The chemical problem on this nitroreductase family protein from Neisseriaceae is to satisfy the backbone hydrogen bonds of an open strand edge while covering the greasy helices beside it, which have polar side chains scattered among them.

The target sequence: MSGAAWGAAEKMDCSHFVVLLSRRQAALQEDYRRRMWADIHGFGPEAVQIREGVFADFARNDFALGESPRAFDDWAAKQAYIALANMMTAAALIGIDSTPVEGFNAAEANRLLAEKGLIDPELCQVAVMAAFGYRAAEPRPKTRLPAEEVIRWIE

The starting 70-residue minibinder: GSLQLIEVDPLAFFGGGNDSVIIIDDDDTYHVFVFDSYNVLRKRAEFDDPDDAEEFAEENSTEYYEIRIS

Folding the sequences together gives this model.
Amino acid sequence: MSGAAWGAAEKMDCSHFVVLLSRRQAALQEDYRRRMWADIHGFGPEAVQIREGVFADFARNDFALGESPRAFDDWAAKQAYIALANMMTAAALIGIDSTPVEGFNAAEANRLLAEKGLIDPELCQVAVMAAFGYRAAEPRPKTRLPAEEVIRWIE
Amino acid sequence: GSLQLIEVDPLAFFGGGNDSVIIIDDDDTYHVFVFDSYNVLRKRAEFDDPDDAEEFAEENSTEYYEIRIS
Repeated sequence: MSGAAWGAAEKMDCSHFVVLLSRRQAALQEDYRRRMWADIHGFGPEAVQIREGVFADFARNDFALGESPRAFDDWAAKQAYIALANMMTAAALIGIDSTPVEGFNAAEANRLLAEKGLIDPELCQVAVMAAFGYRAAEPRPKTRLPAEEVIRWIE
Repeated sequence: GSLQLIEVDPLAFFGGGNDSVIIIDDDDTYHVFVFDSYNVLRKRAEFDDPDDAEEFAEENSTEYYEIRIS
């Protein structure tokens, strides 16, 4: 893993390291979606049918996720970033440092995990990585564009 | 340190259907955080026993993620 993750090697030595995986389109078909809503989330048959219709319309028309396999896979990976944000927030509440890690080659990371038998690369991909622990040094001061360049209030 | 692989279900965040629960195991103290479907932190608890933490997580969501720090 460290050979595929050019920015992660330093952090792996000093912290707990997490690889967040997301399902690719082939593993997120109607059968999986119905199983999750019915069997795992406990929705009744009418609610499952409504959710499937809403998702299918959303994927096809609202976000055009069917325009390429990558469009769908990228949407699924964005959902993993939501989970990561919650993990980082929870860690912060108890004084544990964390950082997302994107310093890796995605194809190499997927290939390495597949070679080790840890994922099926047709069904699953690395979405993002993260390091958790306690800082070794103070972080750099934050810098960003002026607020008026990035924030617009719509009244 | 340790390496974990965590598969995230993208449907967990679609349509606001479920709470999200995070368990952090820090030196055998288990911190549990419950984020509701609007991603608001609604509950938190601490346990010394991992089975108690898991039970609490299961009472608040069908899906949770555990991170190990120690």

All structures and binding effects here come from computation, not measurement. The binder's first strand pairs with target F17, V19 and L21, the loop after it reaches in among the target's helices, and its sheet covers target M87, A90 and I94. Each round mutates the best design so far, which I call the reference, and only improvements carry forward.

In round 1, the binder bearing G17->D is predicted to engage the target about as tightly as the reference does. The loop glycine has no steady partner, whereas aspartate lies against target F43 and forms a salt bridge with target R51. The cost of desolvating the charges may cancel the gain.

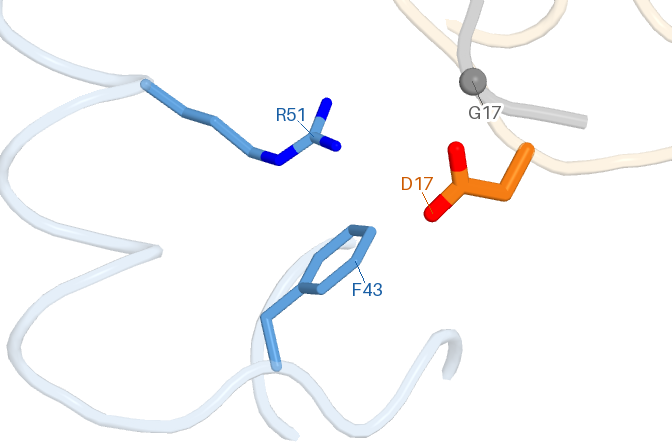
G17->D beside target F43 and R51, with the old residue in gray, the new one in orange and target residues in blue. In every panel, a dashed line is a polar contact in that particular model; a bond that most other predictions lack is treated as absent in the text.

Round 2, D9->L + G17->I + D26->S + I67->L, makes the predicted interaction weaker than the reference's. Binder positions 9 and 26 lose hydrogen bonds to target Y32 and Y134 respectively, I17 finds no partner, and L67 in strand 5 adds target H16. The loop gains backbone hydrogen bonds, but its L11 trades target Y32, R33 and M36 for I82. That shift may be the cost, though no mutation is isolated.

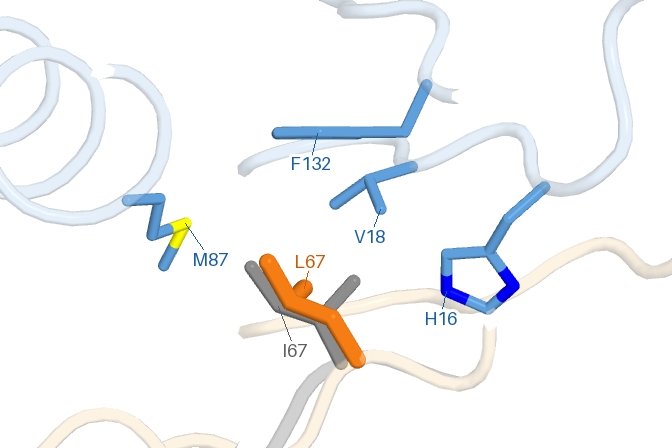
I67->L with target H16, V18, M87 and F132.

According to the structural model, round 3's F13->R + H31->Y leaves binding essentially unaffected. The loop phenylalanine rests on target Q79, I82 and A83, while arginine only grazes the first two. In strand 3, tyrosine covers target I94 just as histidine does. The contacts don't explain why the lost packing is tolerated.

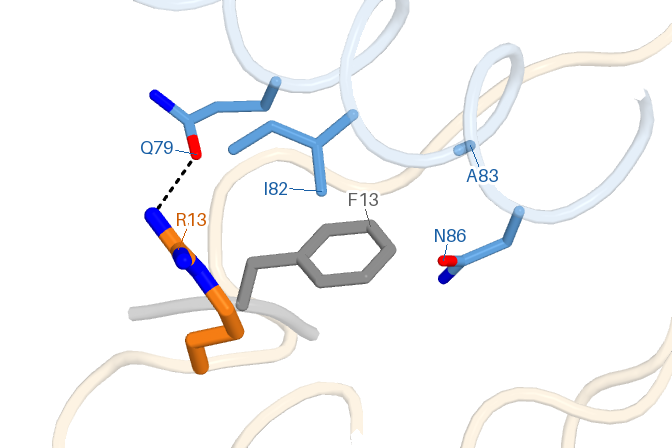
F13->R with target Q79, I82, A83 and N86.

With F14->W + D26->L in round 4, the complex is expected to form more readily, and the pair is kept. The larger indole retains the loop's contacts with target V54, F55 and F58 and also reaches W37 and W75. Leucine in strand 2 gives up the hydrogen bond to target Y134 but offers target I96 a nonpolar neighbor. Either could help by burying more hydrophobic surface.

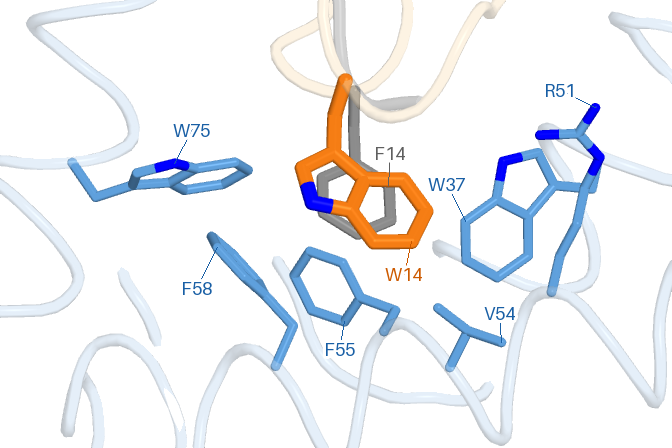
F14->W among target W37, V54, F55, F58 and W75.

In round 5, Q4->V + I24->V makes for a worse predicted binder. Binder V4 preserves the strand pairing and touches target V18, but cannot hydrogen-bond to target H16 as glutamine does. In strand 2, the shorter V24 no longer reaches target A91. Either loss could be responsible.

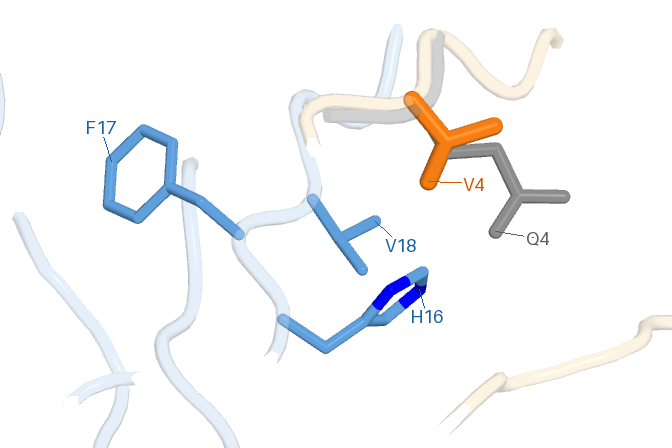
Q4->V with target H16, F17 and V18.

Between the reference and round 6's L11->M + R68->A variant, neither is predicted to be the better binder. Methionine trades target M36 for W75, apparently an even hydrophobic exchange for the loop. Binder position 68, in strand 5, bonds to target H16 through its backbone, which alanine does too.

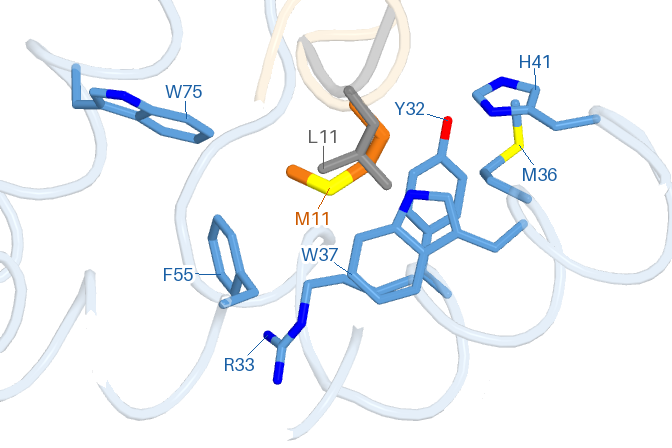
L11->M among target R33, M36, W37, F55 and W75.

The binder bearing L5->I, in round 7, is modelled to hold the target about as tightly as the reference. This first-strand side chain stays on target V19 and swaps L118 for L21, so the two isomers probably bury similar surface.

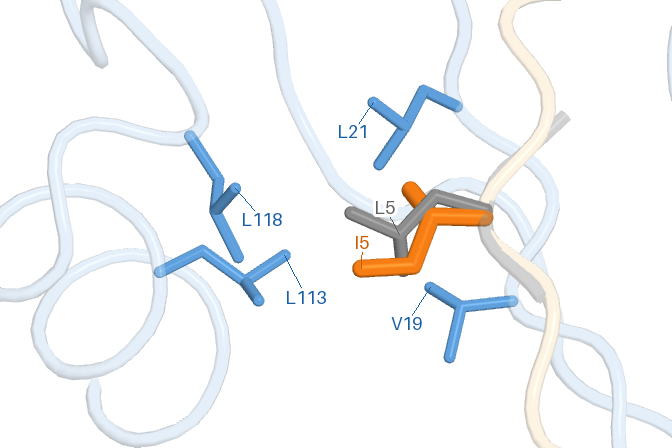
L5->I with target V19, L21, L113 and L118.

Relative to the reference, round 8's S20->V makes the computed interaction stronger, and it carries forward. Both side chains only brush target N86, so direct contact doesn't explain it. Valine favors strand geometry and may steady strand 2, which would fit binder L5 and F35 now settling onto target L113 and T89 respectively.

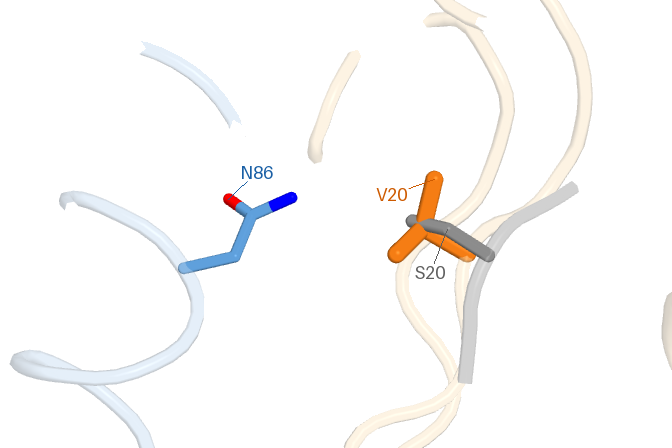
S20->V near target N86.

In round 9, the model says F13->Y increases binding, making this the new reference. The loop's ring leaves target Q79 but stays on I82 and A83, and gains a hydrogen bond to target N86. Binder E63 also picks up one to target H41. Tyrosine plausibly suits a nonpolar patch with an amide at its rim.

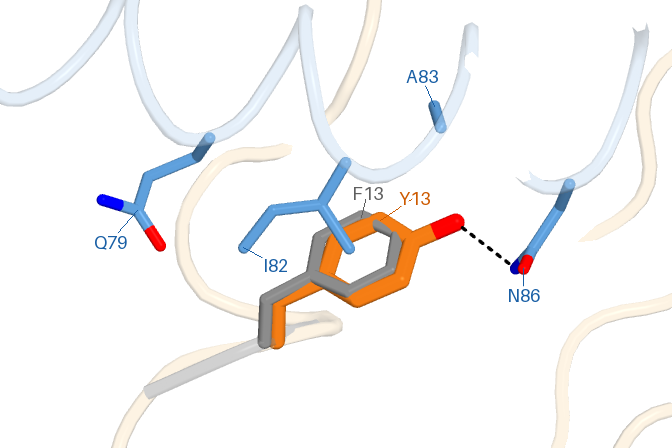
F13->Y with target Q79, I82, A83 and N86.

Upon E7->H in round 10, the complex is predicted to form far less readily. Histidine, at the end of the first strand, still touches target L21 but loses the salt bridge to target R23. Binder L5, F35 and E63 also lose contacts with target L21, T89 and H41 respectively, so the damage may reflect a wider shift than one missing charge pair.

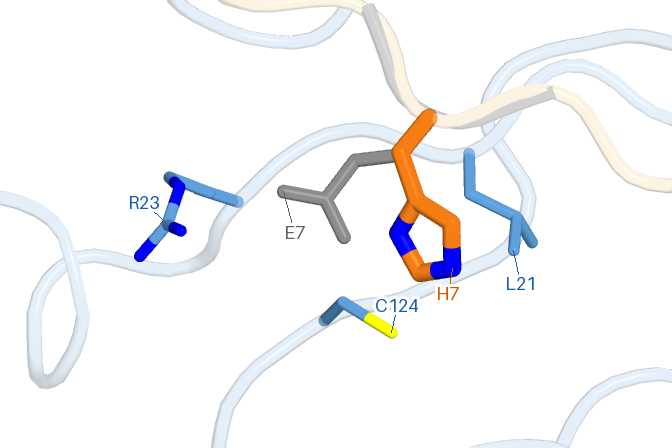
E7->H with target L21, R23 and C124.

Round 11 brings G17->D to the current reference, and it makes for an essentially unchanged binder in the prediction. Aspartate again pairs with target R51 where glycine has no partner, while binder L11 slips off target Y32.

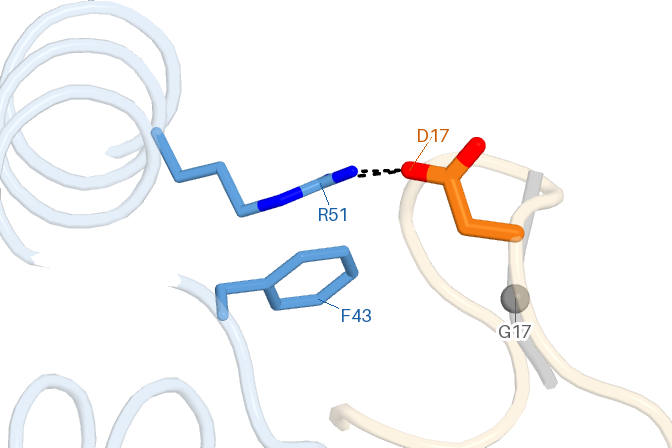
G17->D with target F43 and R51.

Of the reference and round 12's D28->G variant, neither comes out ahead in computed binding. This loop position makes no lasting target contact with either residue.

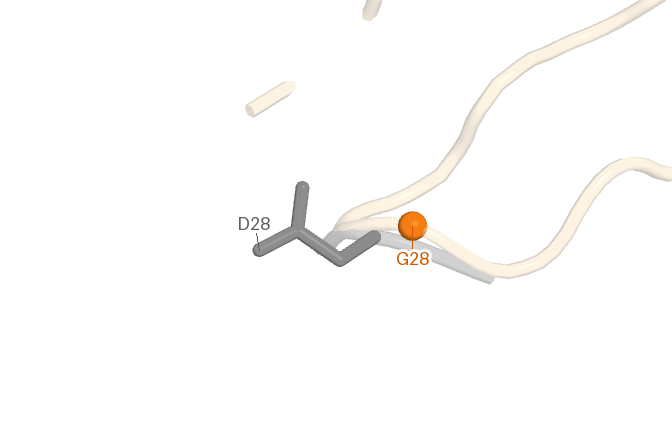
D28->G, with no target residue near enough to draw.

In round 13, the binder bearing Y13->I + F33->Y is predicted to engage the target far less tightly than the reference. Isoleucine touches target Q79 and I82 but loses A83 and the N86 hydrogen bond. The new strand 3 tyrosine stays on target A90 and L93, bringing a hydroxyl to a nonpolar patch. Since arginine at binder position 13 is tolerated in round 3, I wouldn't blame the missing ring alone.

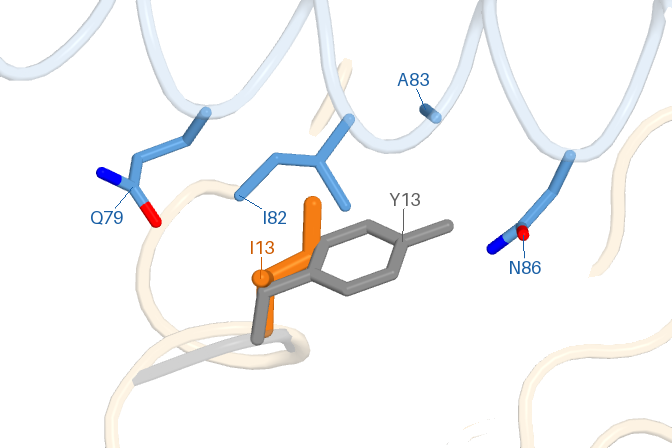
Y13->I with target Q79, I82, A83 and N86.

Round 14's G17->D + V32->A makes the modelled interaction neither stronger nor weaker. The aspartate finds target F43 and R51 again, and binder position 32, in strand 3, has no steady target contact before or after.

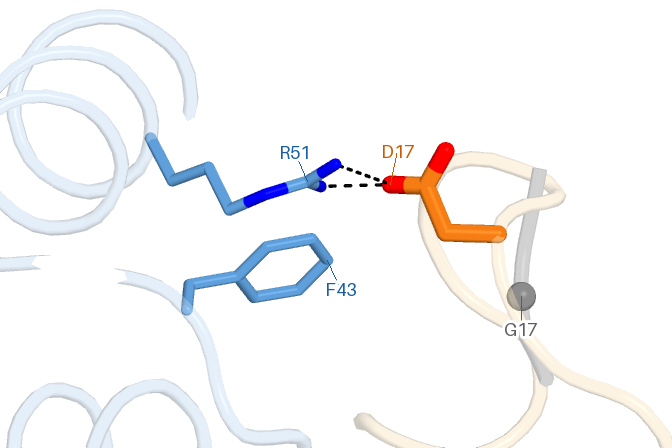
G17->D next to target F43 and R51.

According to the model, P10->L in round 15 sharply decreases binding. The loop proline nestles against target L28, W75, A76 and Q79, whereas leucine leaves W75 and spreads toward S22 and R23. Binder D9 and L11 both lose target Y32, suggesting that proline's rigid ring sets up its neighbors.

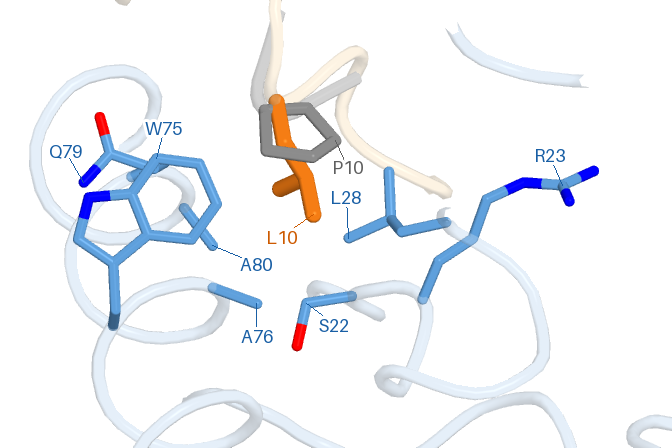
P10->L among target S22, R23, L28, W75, A76 and Q79.

With V8->A + D9->E + P10->A + A12->R in round 16, the complex is expected to form much less readily. Within this loop, binder A8 loses target A83, and A10 loses target L28. Glutamate keeps the hydrogen bond to target H41 but not Y32, and arginine only skims the surface. Thinner packing and a looser loop are likely causes, but the four effects can't be separated.

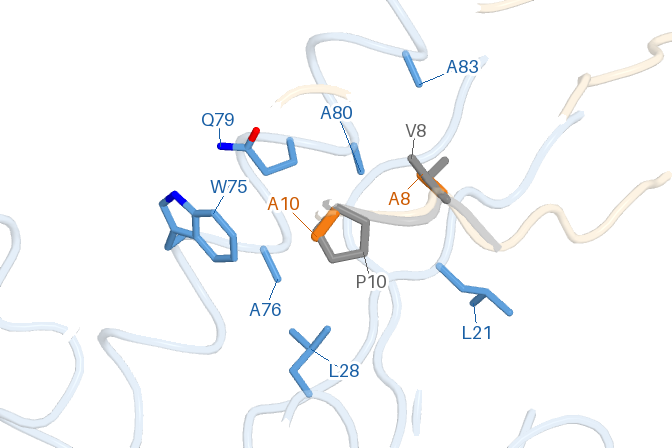
V8->A + P10->A with target L21, L28, W75, A76, Q79, A80 and A83.

In round 17, E7->P + G17->D + D19->N + V32->A makes for a better predicted binder, and all four are kept. Proline gives up the salt bridge to target R23 and scarcely meets L21, so that bridge is evidently dispensable here. Aspartate engages target F43 and R51, while binder N19 and A32 have no steady partners. Binder V8, D9 and L11 gain packing against target L20, Y32 and L28 respectively. Since G17->D + V32->A is neutral in round 14, proline may be shaping the entry to the loop, but D19->N or a combined effect could also account for the gain.

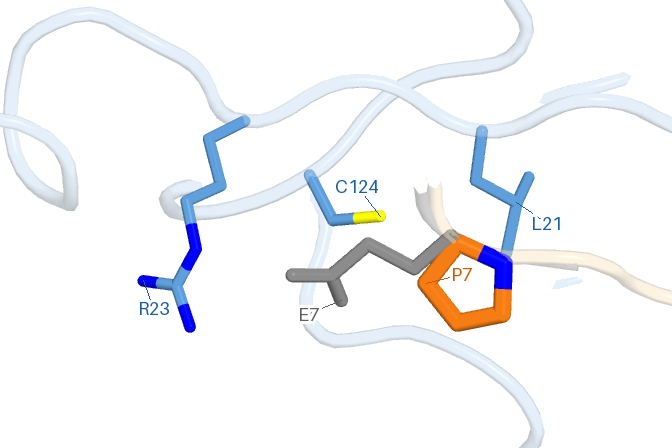
E7->P with target L21, R23 and C124.

That variant is the best overall, and is predicted to bind far better than the start: GSLQLIPVDPLAYWGGDNNVVIIIDLDDTYHAFVFDSYNVLRKRAEFDDPDDAEEFAEENSTEYYEIRIS

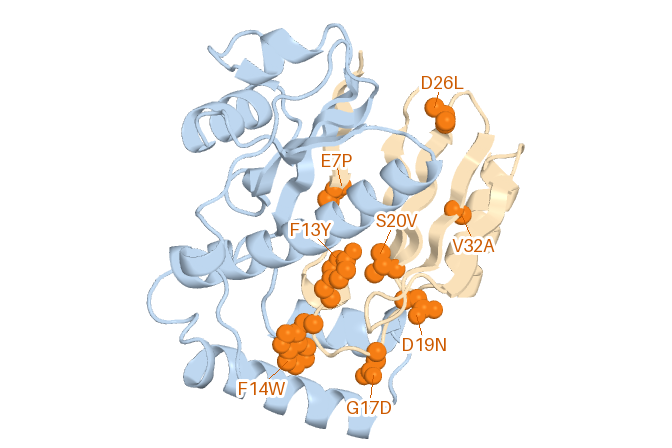
The final complex, with the target in pale blue, the binder in pale orange and side chains that differ from the start as orange spheres.

For this target, the predictions favor a first strand that pairs with target F17, V19 and L21 and carries aliphatic side chains at binder positions 3, 5 and 6. In the binder's loop they favor valine at 8, proline at 10, leucine or methionine at 11, tyrosine at 13 to reach target N86, and a large aromatic at 14 for the pocket around target W37 and F55. On the binder's sheet, they favor valine at 20 and nonpolar side chains at 22, 24, 26, 33, 35 and 67, covering the target surface from N86 to I96.

Salt bridges are a less reliable guide: adding one to target R51 does little alone, and the best design goes without the one to target R23. The predictions argue against histidine at binder position 7 and against replacing binder P10. With less certainty, because those mutations come in groups, they also disfavor trimming binder V8 or I24, replacing D9, and pairing isoleucine at 13 with tyrosine at 33.